# A nanobody against antibiotic biosynthesis monooxygenase, swap by swap

Our target was antibiotic biosynthesis monooxygenase from Actinomycetes.

Target sequence: MIVRMWEATIAPGRYDEAVEWVRRDLVKRALFTAGCMAAEILVHEGSPASVVLLTRWDVAPVFAEGPPDGMFVRARAQHLQTLRPDIA

Starting nanobody, numbered sequentially along the chain: QVQLQESGGGLVQPGGSLRLSCSASGSIFSILIGGWYRQALGKQRELVANIDDDGRTKYIDSVKGRFTISRDNAKNMVYLQMNSLKPEDTAVYFCNAASLADADPSYWLRYWGQGTQVTVSS

Nothing here was measured in a laboratory; the structures and the effects on binding were all predicted by computer.

## CDR3 and the target's strand

The first candidate carried R110K in the binder's CDR3 loop, and it far outperformed the starting design in silico. Arg110 had hydrogen-bonded to the backbone of target Leu31 and Cys36, while resting against Met37 and pairing with its backbone. Lysine kept all of this and also packed against Leu31 and Cys36.

Along the loop, binder Ser106 gained a backbone hydrogen bond with target Ile41, and binder Tyr107 reached target Ala39. Perhaps the slimmer cation let this version of the loop settle against the strand. R110K became our baseline, the design on which later swaps were made and judged.

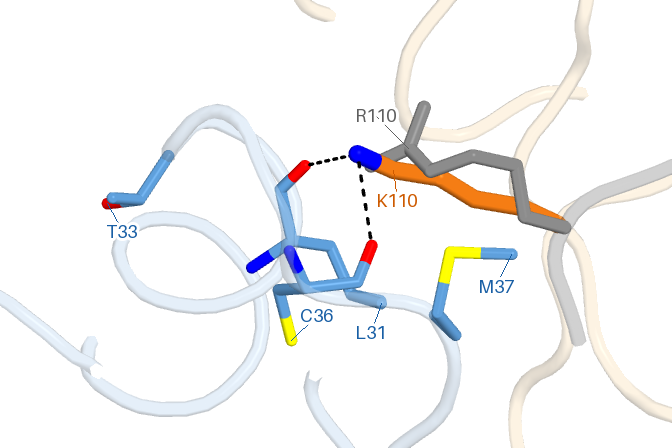
R110K, with the old side chain in gray, the new one in orange, and target Leu31, Thr33, Cys36 and Met37 in blue. The close-ups each come from a single predicted structure, whose polar contacts are dashed; some don't hold up in repeat predictions, and the text doesn't count them.

Next came P105E+K110V, which underperformed that baseline in silico by a wide margin. Valine preserved the packing and backbone pairing at 110, but had no amino group to offer the backbone of target Leu31 and Cys36. Binder Pro105 had made a backbone hydrogen bond to target Arg23, whereas glutamate found no lasting partner, and Tyr107 slipped off target Ala39. The lost hydrogen bonds were a plausible cause, though either swap could have been responsible.

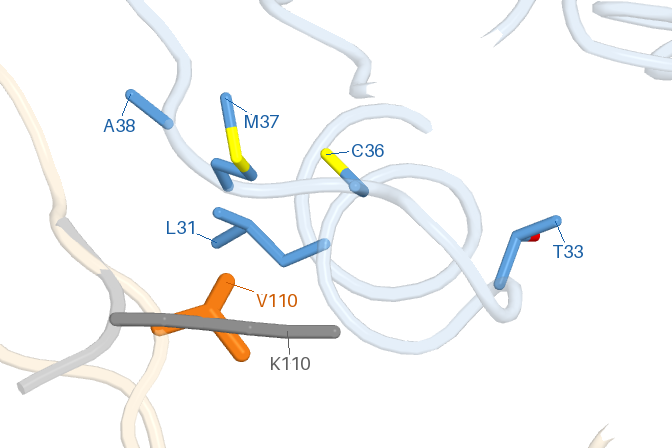
K110V beside target Leu31, Cys36 and Met37.

With P105Y+Y107A, the design heavily underperformed in silico. Binder Tyr107 had lain against target Ala39 and Glu40 and hydrogen-bonded to the target's Arg56; the much shorter alanine touched only Glu40. Tyrosine at 105 gave up the bond to target Arg23 without a stable replacement. Binder Ser106 also lost its bond with target Ile41, and Trp108 its packing on Ala39, suggesting that the loop had loosened beyond the swapped positions.

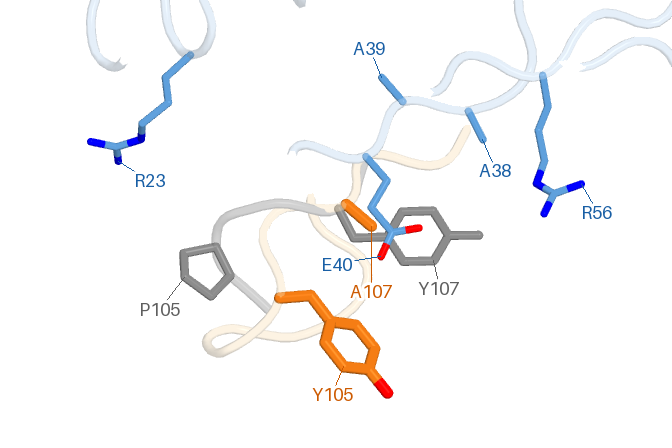
P105Y+Y107A with target Arg23, Ala39, Glu40 and Arg56.

## Around target Phe32 and Glu40

N50M+A98W, spanning CDR2 and CDR3, greatly underperformed the baseline in silico. Binder Asn50 had both touched target Phe32 and hydrogen-bonded to its backbone, while Ala98 had sat against target Leu31. The candidate could not be placed reliably on the target, so we had no new contacts to read. Methionine could not have supplied the amide's hydrogen bond, and tryptophan may have been too large for the alanine's space.

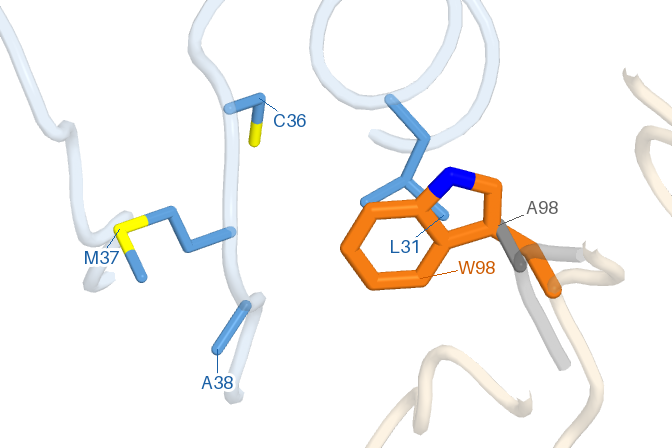
A98W near target Leu31, Cys36, Met37 and Ala38.

The pair N50I+R56L, both in CDR2, underperformed severely in silico. The binder's Asn50 and Arg56 had each leaned on target Phe32. You might expect hydrophobic side chains to suit an aromatic ring, yet no dependable bound arrangement emerged. One reading was that this patch needed the polar link to the Phe32 backbone as well as packing, although position 50 was never changed alone.

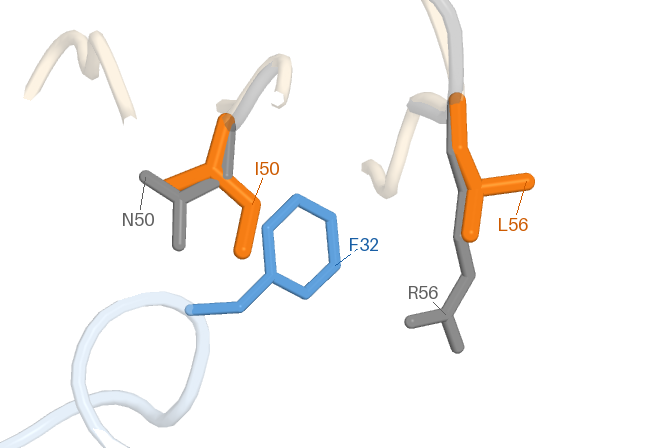
N50I+R56L beside target Phe32, with the variant laid onto the earlier design's pose.

Y107L, a single swap in CDR3, underperformed the Lys110 baseline in silico by a long way. Leucine still lay against target Glu40, but the tyrosine's contact with Ala39 and its hydrogen bond to target Arg56 disappeared. Binder Asp104 also ended up near target Glu40, bringing like charges together. In this setting, lost contacts and added repulsion may both have mattered.

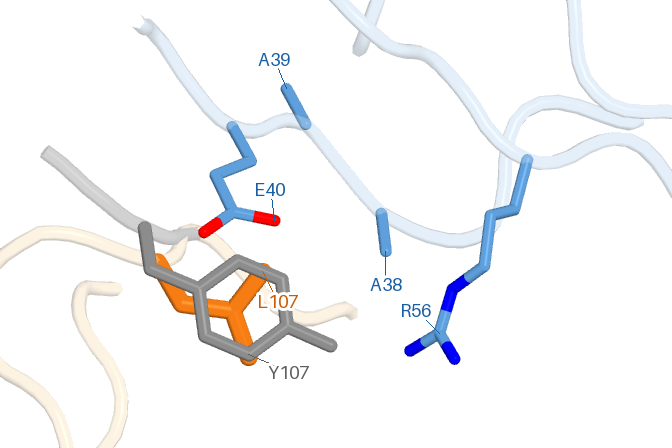
Y107L among target Ala38, Ala39, Glu40 and Arg56.

## The helix face at Lys28, Leu31 and Phe32

Back in CDR2, D52A sharply underperformed in silico. Binder Asp52 had touched both Lys28 and Phe32 on the target's helix, and alanine reached only Phe32. The swap also removed a negative charge near that lysine. Farther away, binder Lys110 gained a hydrogen bond to the backbone of target Thr33, but Ser106 let go of target Ile41 and Tyr107 of Ala39. The cost may therefore have been shared between helix and strand.

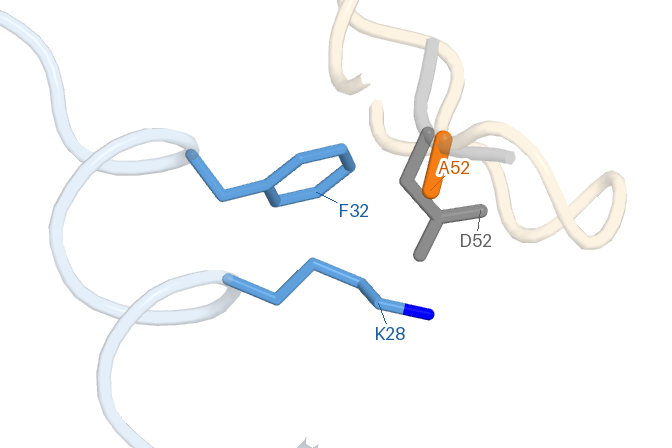
D52A facing target Lys28 and Phe32.

When I51L+A98V was tried, it far underperformed the baseline in silico. Binder Ile51 had only grazed target Phe32, whereas Ala98 had rested directly on Leu31. Both swaps were chemically modest, yet the prediction settled on no trustworthy complex. Valine's branch might have crowded Leu31, or leucine might have disturbed the shape of CDR2; the pair did not let us choose.

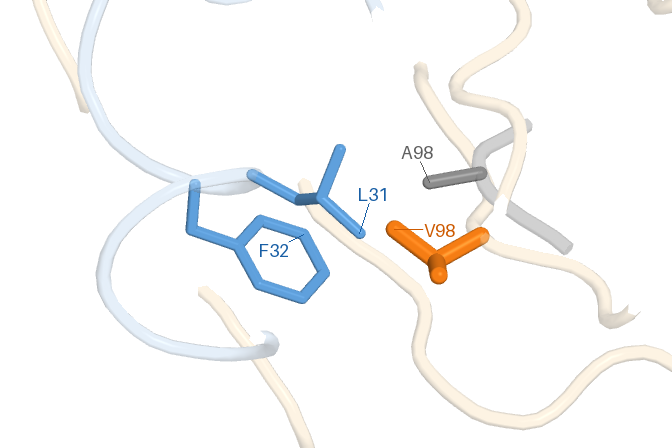
A98V next to target Leu31 and Phe32.

The candidate with D53W+T57I underperformed in silico, and the gap was large. In CDR2, Asp53 had formed a salt bridge with target Lys28, while Thr57 had hardly met Phe32. The new binding geometry was too uncertain to interpret. Trading a charge partner for a bulky neutral ring seemed the likelier problem, but a contribution from Ile57 could not be excluded.

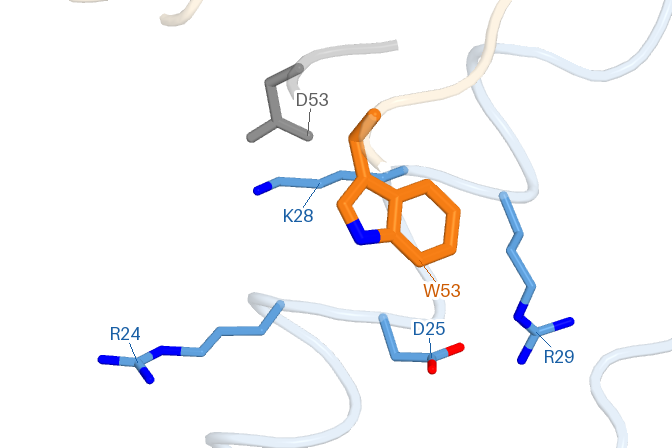
D53W with target Arg24, Asp25, Lys28 and Arg29.

D52I+R56Q followed, and it strongly underperformed in silico. Binder Asp52 had contacted target Lys28 and Phe32, and binder Arg56 had lain against the same aromatic ring. With both replaced by neutral residues, the nanobody had no convincing position on the target. Altered shape or charge around the helix could have been to blame, but there were no new contacts to settle the matter.

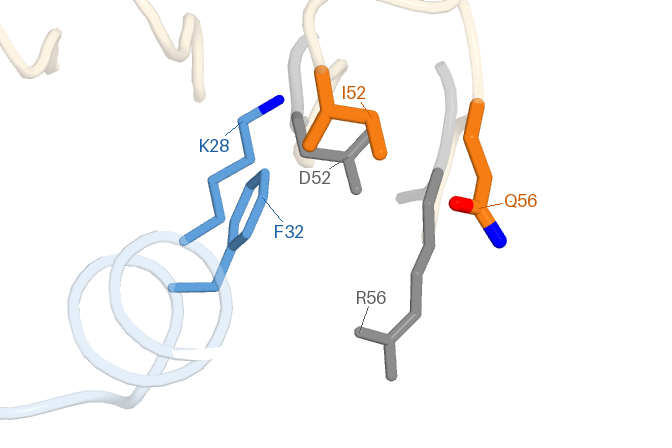
D52I+R56Q around target Lys28 and Phe32.

## The loops spanning strand and helix

In CDR3, Y107H underperformed the baseline in silico. Histidine only brushed target Ala39 and Glu40, where tyrosine had packed against both and reached target Arg56 with a hydrogen bond. A polar aromatic ring was apparently not enough here, perhaps because this one was shorter.

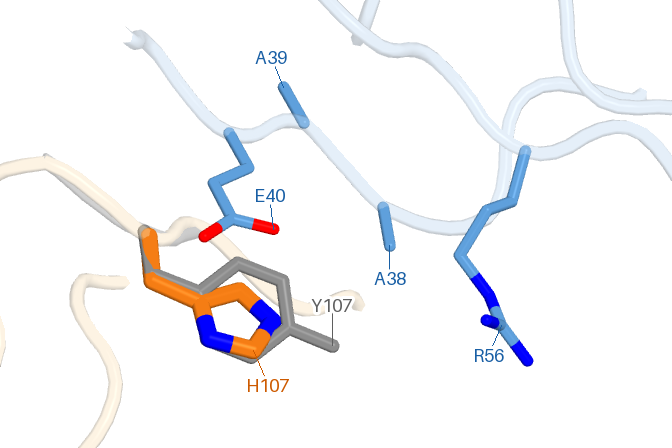
Y107H alongside target Ala38, Ala39, Glu40 and Arg56.

Y107R+W108E changed two neighbours together and underperformed drastically in silico. Binder Trp108 had bridged helix and strand, covering target Val27, Leu31 and Ala39 while pairing with the Ala39 backbone. Arginine at 107 might in principle have complemented target Glu40, where the tyrosine had rested, but no credible complex was predicted. Putting a short, charged glutamate on the tryptophan's hydrophobic patch was a likely liability, though it was not tested separately.

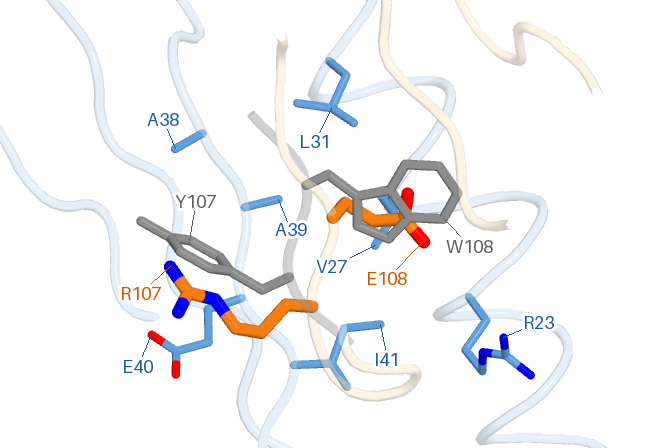
Y107R+W108E with target Val27, Leu31, Ala39 and Glu40.

I33V+P105I, in CDR1 and CDR3, outperformed the baseline in silico. Valine kept the isoleucine's contacts with target Leu31 and Phe32 using a smaller hydrophobic side chain. Ile105 lost the proline's backbone bond to target Arg23 and made no persistent contact, so that bond was evidently dispensable here.

Elsewhere, binder Asp52 gained a salt bridge with target Lys28, and Tyr107 shifted from target Ala39 to Ala38. The benefit may have come from a subtle reseating of the nanobody, which we could not assign to either swap. Both joined R110K in the new baseline.

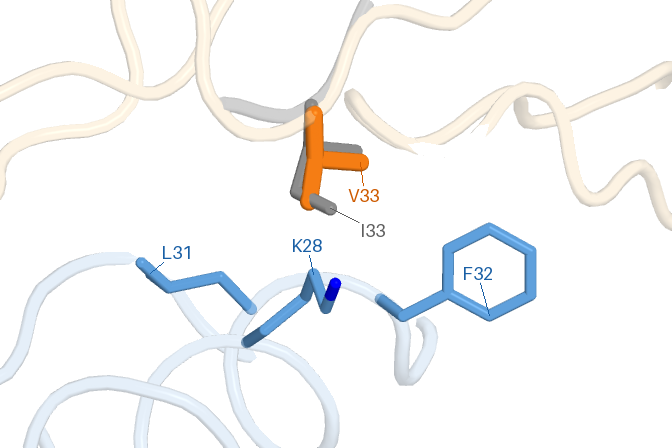
I33V against target Lys28, Leu31 and Phe32.

On that background, Y107N underperformed in silico. Binder Tyr107 had been resting on target Ala38 and Glu40, and asparagine retained only Glu40. A small polar side chain probably offered too little surface to this stretch of strand.

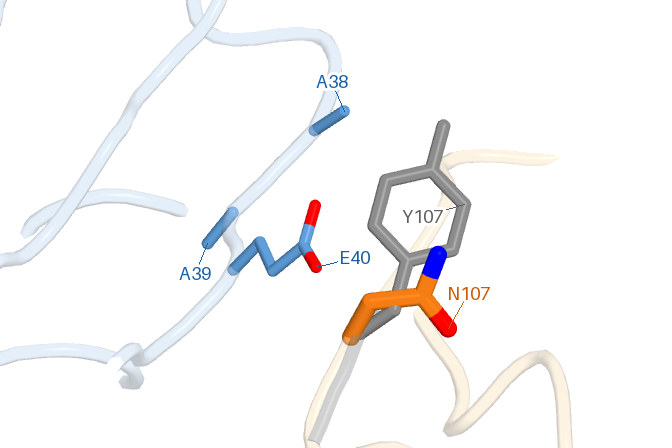
Y107N over target Ala38, Ala39 and Glu40.

D52T came out about level with the baseline in silico. Threonine gave up the salt bridge with target Lys28 but still touched both Lys28 and Phe32, and the binder's Arg56 picked up a contact with Phe32. Recall that alanine, on the earlier baseline, had lost touch with Lys28. Together these results suggested that filling the space at 52 mattered more than carrying a charge. The baseline kept its aspartate.

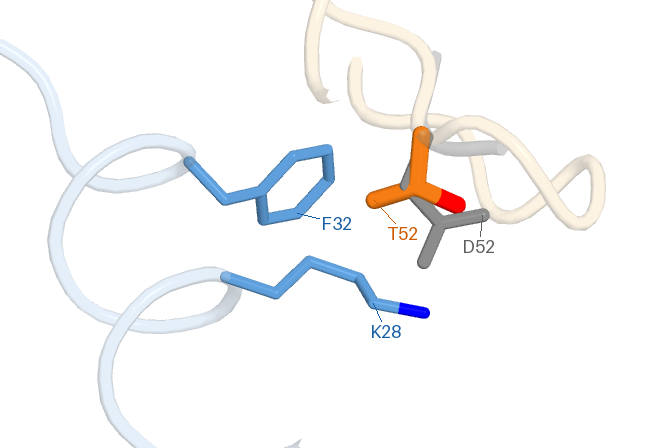
D52T beside target Lys28 and Phe32.

The combination N50Y+Y107N underperformed in silico by a large margin. Tyr50 still met target Phe32 but lacked the asparagine's hydrogen bond to its backbone, and Asn107 again kept target Glu40 without Ala38. Binder Val33 came away from target Leu31, Lys58 from Phe32, and Trp108 from Arg23. Because Y107N alone had cost less on the same baseline, N50Y appeared to add damage, possibly by wedging the helix away.

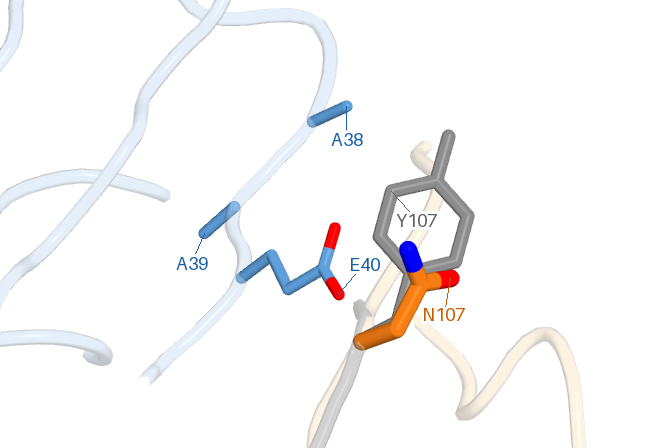
Y107N, one swap of this pair, with target Ala38, Ala39 and Glu40.

Then came Y107L+K110R, which outperformed the baseline in silico and replaced it. Leucine held on to target Glu40 but not Ala38. The restored arginine made the same contacts as the lysine, with hydrogen bonds to the backbone of target Leu31, Cys36 and Met37 and packing on Met37. Framework residue Trp112 gained a contact with target Met37, while binder Asp52 lost its salt bridge with Lys28.

This result deserved a pause, because Leu107 and Arg110 had each fared far worse than tyrosine and lysine in earlier comparisons. Now they appeared together, and alongside Val33 and Ile105. The contacts did not really explain the reversal, but the value of these side chains seemed to depend on the rest of the binder.

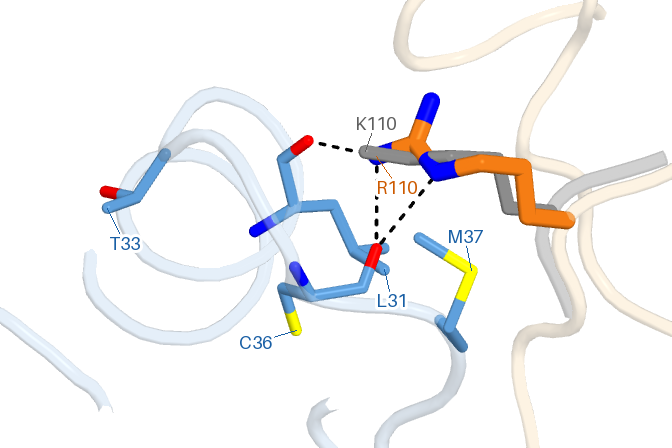
K110R near target Leu31, Thr33, Cys36 and Met37.

Against this baseline, A98L+W108L greatly underperformed in silico. Binder Trp108 had spread across target Arg23, Val27, Leu31 and Ile41 and paired with the Ala39 backbone, while Ala98 had also touched Leu31. The swaps enlarged the small residue and shrank the large one, leaving no reliable model of the complex. Since both positions stayed hydrophobic, shape was probably what mattered.

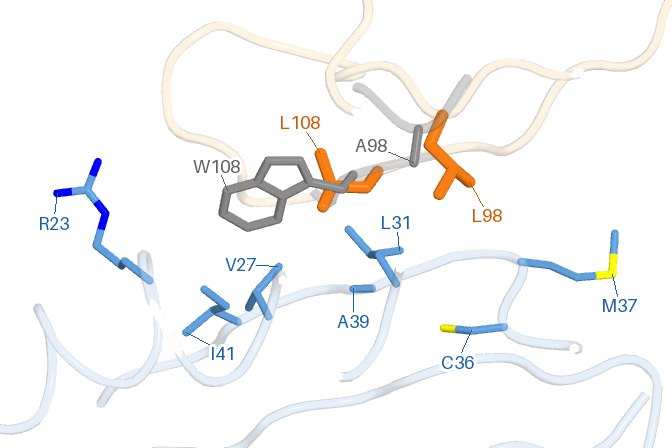
A98L+W108L among target Arg23, Val27, Leu31, Ala39 and Ile41.

D52Y+D53Y, in CDR2, underperformed heavily in silico. Binder Asp52 had nestled against target Lys28 and Phe32, and Asp53 had made a salt bridge to Lys28. With two tyrosines, the nanobody's placement became uncertain. The rings may have crowded the helix while also removing negative charge from around the lysine.

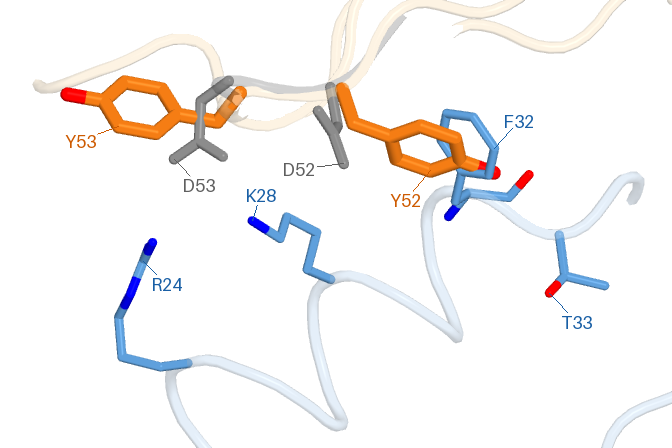
D52Y+D53Y near target Arg24, Lys28, Phe32 and Thr33, with the variant laid onto the earlier design's pose.

## The interface as a whole

The best design overall carried I33V+P105I+Y107L, with position 110 back at its original arginine. It far outperformed the starting nanobody in silico, and its interface was predicted with confidence.

Final sequence: QVQLQESGGGLVQPGGSLRLSCSASGSIFSILVGGWYRQALGKQRELVANIDDDGRTKYIDSVKGRFTISRDNAKNMVYLQMNSLKPEDTAVYFCNAASLADADISLWLRYWGQGTQVTVSS

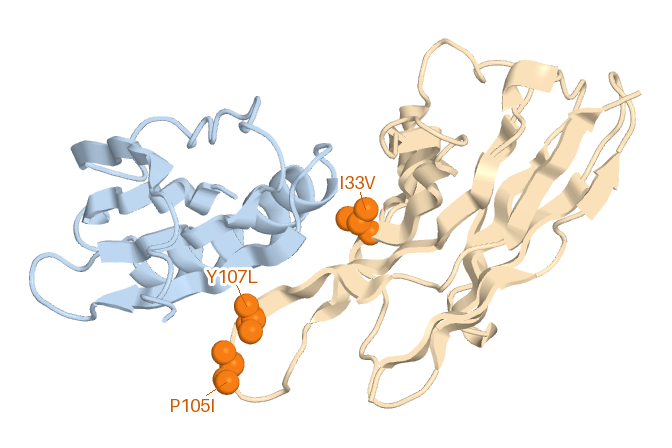
The final complex, with the target in pale blue, the binder in pale orange and the side chains changed by I33V+P105I+Y107L as orange spheres.

So what did this target want from a binder? On the helix, the predictions favored compact hydrophobic side chains: binder Val33 against target Leu31 and Phe32, and Ala98 against Leu31. They favored an asparagine at 50 that could reach the Phe32 backbone, with binder Lys58 also flanking that residue. Target Lys28 was met by binder Leu32 and the acidic Asp53 and Asp54, while position 52 suited a modest side chain, aspartate or threonine, touching both Lys28 and Phe32.

Along the strand, the predictions favored backbone pairing of binder Ser106, Trp108 and residue 110 with target Ile41, Ala39 and Met37. Every baseline kept the broad tryptophan ring at 108 and a long, positive hydrogen-bond donor at 110. Lysine or arginine there, and tyrosine or leucine at 107, were choices best judged in combination, while position 105 needed no lasting target contact.

The changes to avoid, with the caution that many were seen only in pairs, were added bulk at 98, loss of the hydrogen bond at 50, alanine at 52, large rings at 52 or 53, alanine, asparagine or histidine at 107, valine at 110, and replacement of Trp108.